User: How does this minibinder sit on its target, a bacterial TIGR00725 family protein?

Target: MHNKIYIGVIGANHCSKQVAKLAYEVGQEIAKTGAILVCGGLGGVMEAACQGAKEQGGTTIGIIPGVKKEEANPYVDFPIVTGLGYARNILVVKNSQAVIALPGKYGTLSEIAFCLNFKIPLISLSNWKIKGMLKAKTPVAAVKLALKKIK

Starting design: DEIRAAREAIRAFLGSLRVELSLFRSQIASGDPSFDLMRELKSTMRRMMREIRKAVARLRRLLREAGLAGGESEEEREFEKFDFVEDLIESH

Reply: Two binder helices cover a mostly helical, largely nonpolar surface. On helix 1, Ala12 and Phe13 meet a patch formed by the target's Tyr86, Ala87, Ile90, Phe114 and Phe118, while Ser16, Val19, Glu20 and Leu23 continue toward its Ile130. Helix 2 lies against target Lys105, Leu109, Ser110 and Tyr86. All structures and outcomes here are computed, not measured.

User: What do the binder mutations F13V and R39P do?

Reply: The variant ranks far worse, with no reliable bound pose. Phe13 contacts target Tyr86, Ala87, Ile90 and Phe114, a span valine probably cannot cover. Arg39 has no steady target contact, but proline there could disrupt helix 2, so either mutation may be responsible.

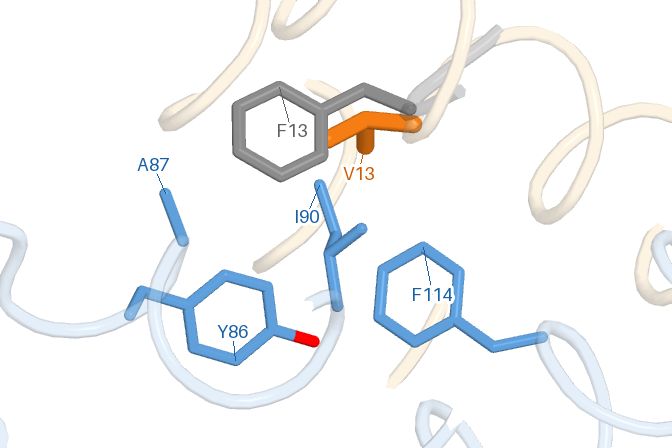
F13V overlaid on the earlier pose, with the old side chain gray, the new one orange, and target Tyr86, Ala87, Ile90 and Phe114 blue. Only one of the repeated predictions is pictured each time, with dashes for its possible hydrogen bonds; the text counts only contacts that most of the models share.

User: What about S16Y with T44V?

Reply: Predicted affinity is far lower, and the binder's placement becomes uncertain. Ser16 rests against target Phe114, where tyrosine may be too bulky. Valine also removes Thr44's hydroxyl beside target Leu109 and Ser110, and the effects cannot be separated.

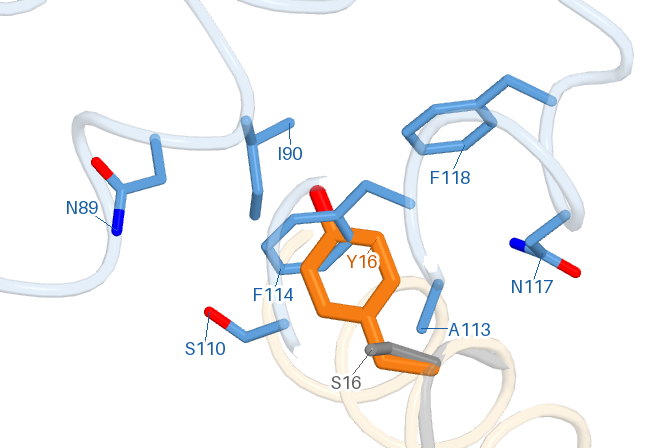
S16Y overlaid on the earlier pose, near target Ala113, Phe114 and Asn117.

User: And S16L alone?

Reply: It also ranks far lower, again without a dependable pose. Leucine's chemistry should suit the target's Phe114, so the likely problem is too little room.

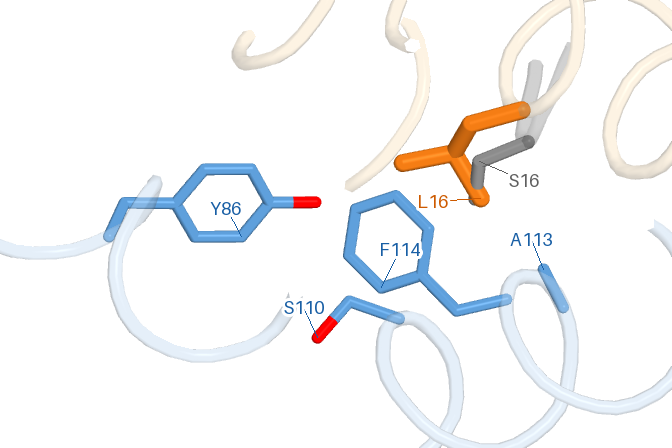
S16L beside target Tyr86, Ser110, Ala113 and Phe114.

User: How do E40K and M48Y fare?

Reply: They rank far worse, and no bound arrangement is clear. E40K puts a positive charge where Glu40 meets target Lys105, which may cause repulsion. M48Y replaces a flexible chain against target Tyr86 with a rigid ring that may fit poorly.

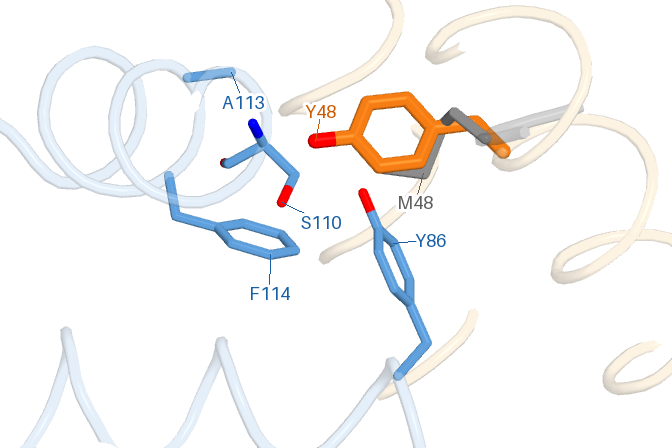
M48Y near target Tyr86 and Phe114.

User: What happens with A12F and M48Q?

Reply: This pair ranks far lower. Phe12 keeps alanine's contacts with target Ile90 and Phe118, and Gln48 stays against target Tyr86, adding a hydrogen bond. The contacts do not explain the drop, though crowding at 12 or burying a polar amide at 48 could.

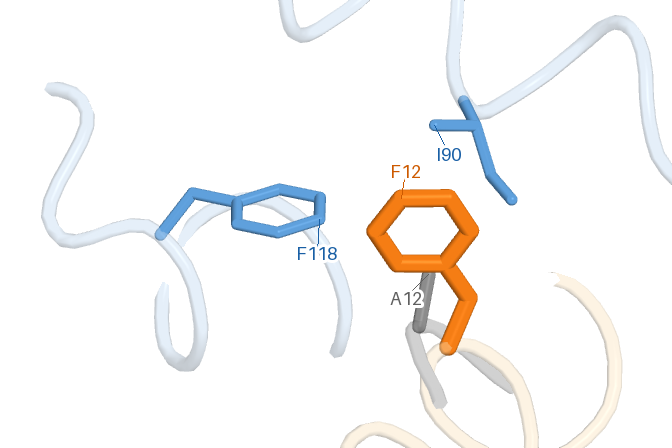
A12F beside target Ile90 and Phe118.

User: And A12I with L23K?

Reply: Predicted affinity is much lower, with no trustworthy pose. Branched isoleucine may crowd Ala12's place against target Ile90 and Phe118, while lysine brings a charge to Leu23's nonpolar contact with target Ile130. Either could hurt.

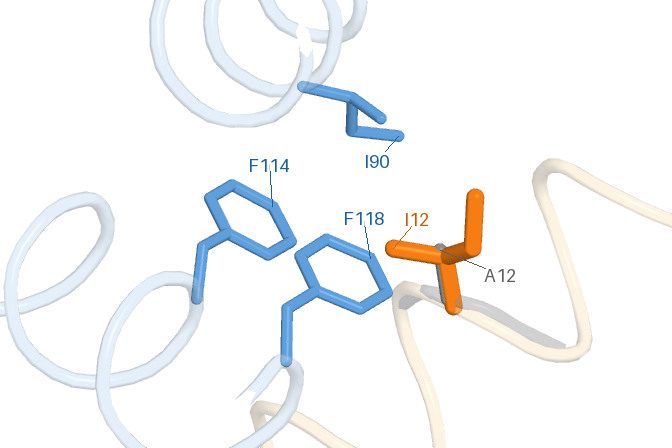
A12I overlaid on the earlier pose, near target Ile90, Phe114 and Phe118.

User: What does E40R do alone?

Reply: It ranks worse, so the start remains the best design so far. Arginine keeps glutamate's contact with target Lys105 and also reaches Tyr106, but placing two positive charges together probably outweighs the extra packing.

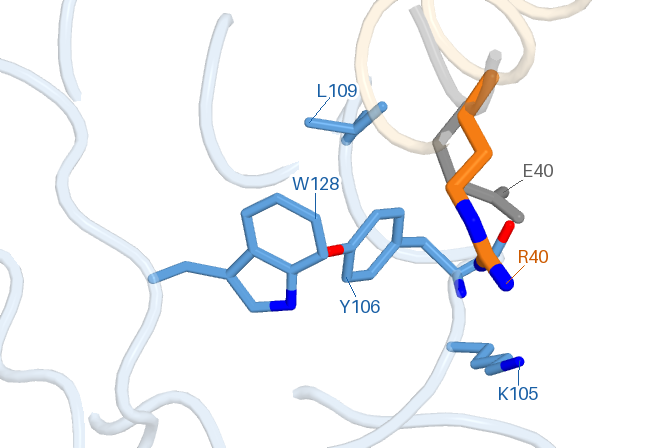
E40R among target Lys105, Tyr106, Leu109 and Trp128.

User: What about S16A?

Reply: This variant ranks better and becomes the best design so far. Serine touches target Phe114, whereas alanine touches both Ala113 and Phe114. Given the leucine result, this suggests a tight nonpolar site that accepts a methyl group more readily than a hydroxyl or a longer chain. Alanine also favors helices.

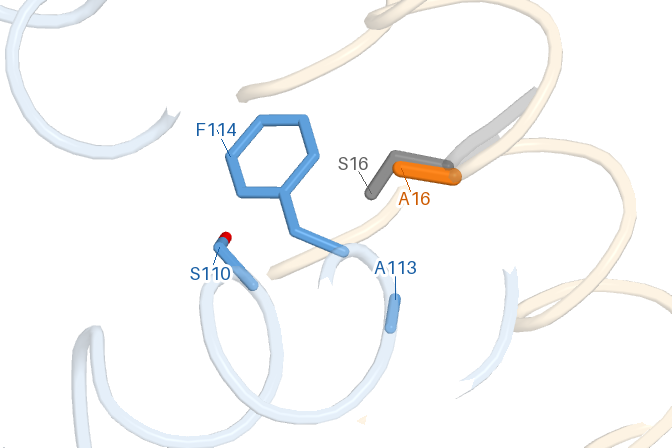
S16A beside target Ser110, Ala113 and Phe114.

User: With Ala16 carried forward, how does A9D fare?

Reply: It ranks lower. Both alanine and aspartate only graze target Ile90, so the contacts reveal little. A charge near that nonpolar patch may be costly, as may aspartate's weak preference for helices.

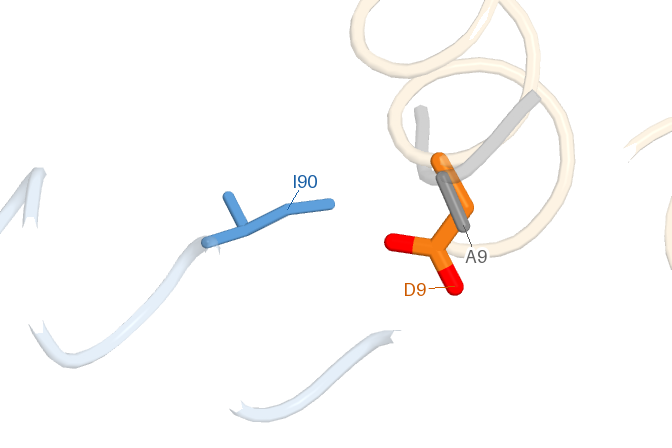
A9D near target Ile90.

User: And V19F with E51W?

Reply: The variant ranks far worse. Val19 contacts target Ala113, Leu116 and Asn117, and phenylalanine trades Asn117 for Ile130. Trp51 keeps target Tyr86 and adds Ala87. The binder's Gly15 gains a backbone hydrogen bond to target Asn117, but Ala16 and Glu20 lose target Ala113, and Thr44 loses target Ser110. One or both rings may shift the helices out of their close fit.

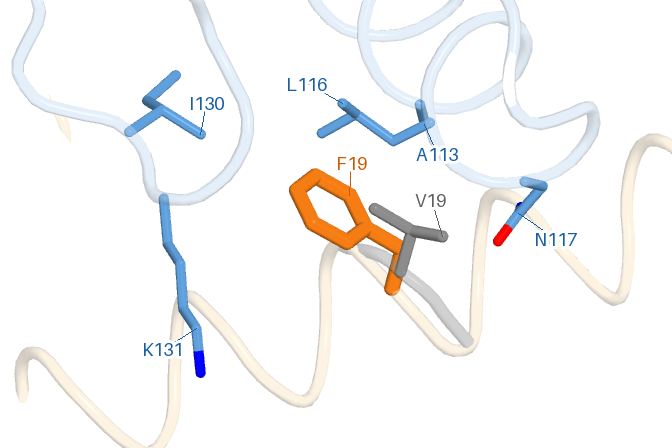
V19F among target Ala113, Leu116, Asn117 and Ile130.

User: What comes of A12G and E20Q?

Reply: Predicted affinity is lower. Alanine's packing against target Ile90 and Phe118 fades to glancing contacts with glycine. Gln20 still meets target Ala113, and Met48 gains target Phe114. The lost methyl group and a more flexible helix are plausible causes, though removing Glu20's charge could also matter.

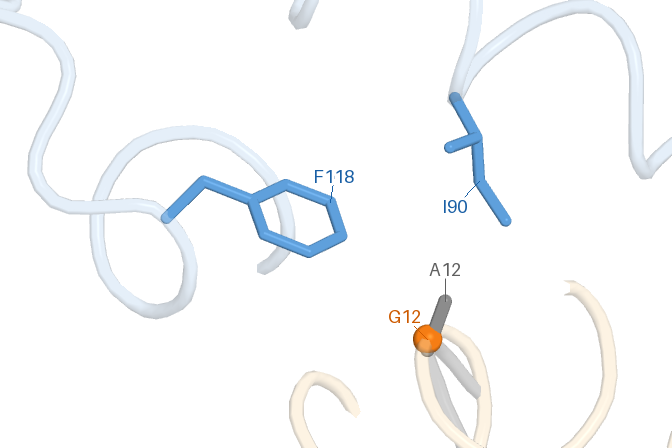
A12G beside target Ile90 and Phe118.

User: How about L23I?

Reply: It ranks higher and joins S16A in the best design so far. Both side chains lie against Ile130 in a target loop, so the contacts alone do not explain the gain. Isoleucine's branching may simply match that surface better.

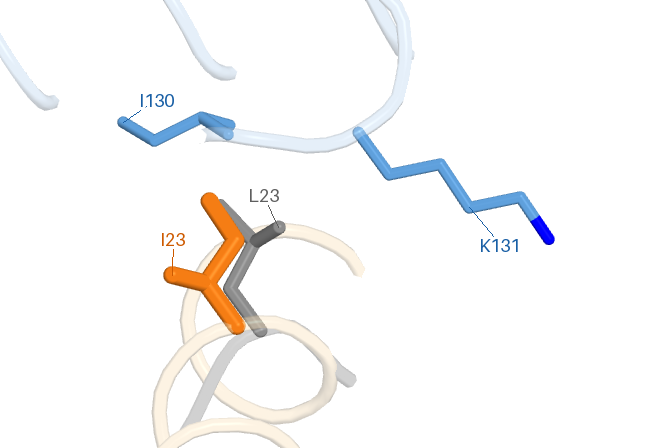
L23I near target Ile130 and Lys131.

User: What do G15N and A16I do?

Reply: Together they rank far lower. Asn15, like glycine, only brushes target Asn117. Ile16 keeps target Ala113 and Phe114 and adds Asn117, and Leu37 gains target Ile130. However, Ala12 loses target Ile90 and Phe118, and Phe13 loses target Phe114. Bulk at 16 probably pries helix 1 away, consistent with S16L, although G15N may contribute.

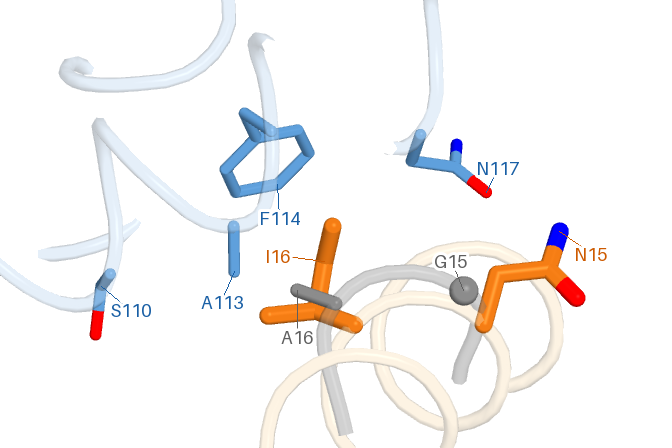
A16I and G15N near target Ser110, Ala113, Phe114 and Asn117.

User: And A9I with T44A?

Reply: This variant ranks far better, and both mutations carry forward. Where Ala9 only grazes target Ile90, isoleucine settles against both Ala87 and Ile90. Position 44 exchanges target Leu109 and Ser110 for Tyr106. Elsewhere, Glu20 gains a hydrogen bond to target Ser110, Glu40 gains one to the backbone of target Tyr106, and Leu37 reaches target Ile130. Isoleucine may extend the nonpolar interface while alanine lets helix 2 sit closer, but neither mutation is tested alone.

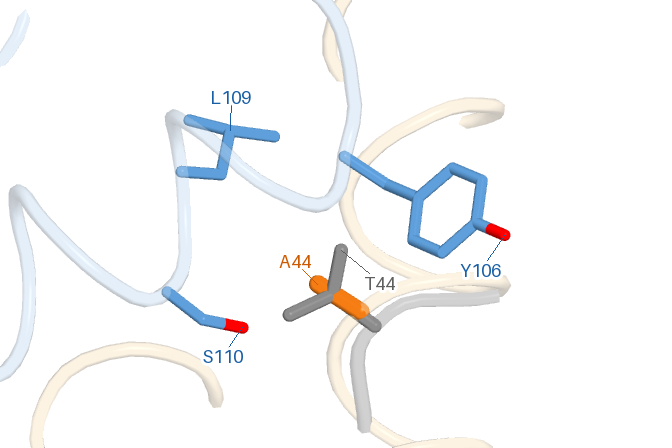
T44A beside target Tyr106, Leu109 and Ser110.

User: What about S43K and R47Q?

Reply: Predicted affinity is about the same, so neither is kept. Position 43 still touches target Tyr106, and position 47 target Tyr86. Both sites appear to tolerate a different polar side chain, unless the effects cancel.

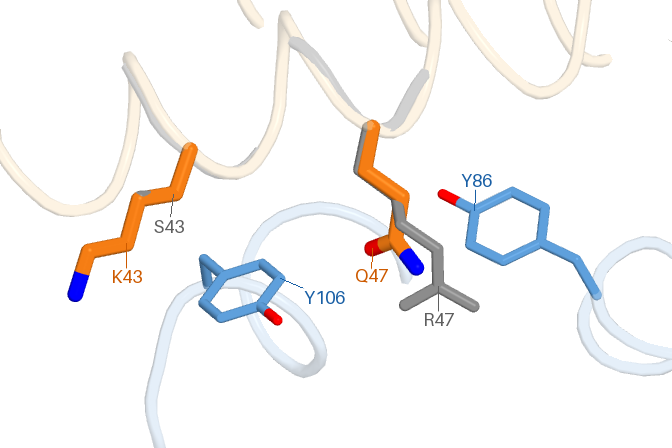
R47Q and S43K near target Tyr86 and Tyr106.

User: Which design ranks highest overall?

Reply: The one carrying A9I, S16A, L23I and T44A. It ranks far better than the start, and its interface is predicted with confidence.

Final design: DEIRAAREIIRAFLGALRVELSIFRSQIASGDPSFDLMRELKSAMRRMMREIRKAVARLRRLLREAGLAGGESEEEREFEKFDFVEDLIESH

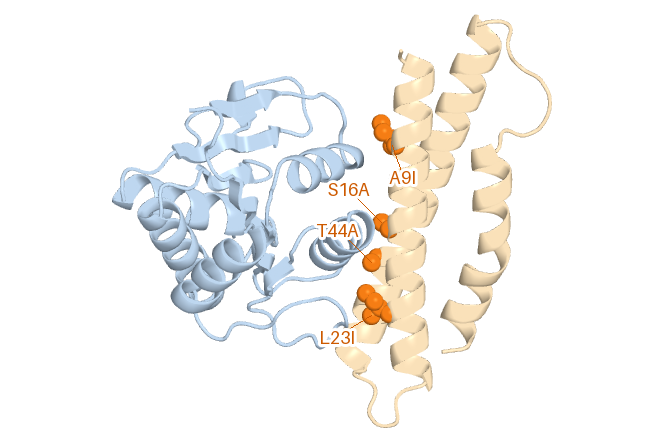
The final complex, with the target pale blue, the binder pale orange, and the side chains changed by A9I, S16A, L23I and T44A as orange spheres.

User: What does this target want from a binder?

Reply: The predictions favor nonpolar side chains sized to each site. On helix 1, that means Ile9 and Phe13 over the target's Ala87 and Ile90, alanine at 12 and 16 against its Phe118 and Phe114, Val19 by its Leu116, and Ile23 on its Ile130. On helix 2, Leu37 and Leu41 cover target Leu109, a small Ala44 meets target Tyr106, and Met48 spans target Tyr86 and Phe114. Glutamates at 20 and 40 supply hydrogen bonds, while 43 and 47 seem more permissive.

Single mutations argue against bulk at 16, positive charge at 40 and aspartate at 9. Paired mutations warn, less certainly, against glycine or large residues at 12, shrinking Phe13, charge at 23, proline within helix 2, and aromatic rings at 19, 48 or 51. Extra contacts at one position do not ensure higher predicted affinity, especially when neighboring residues lose theirs.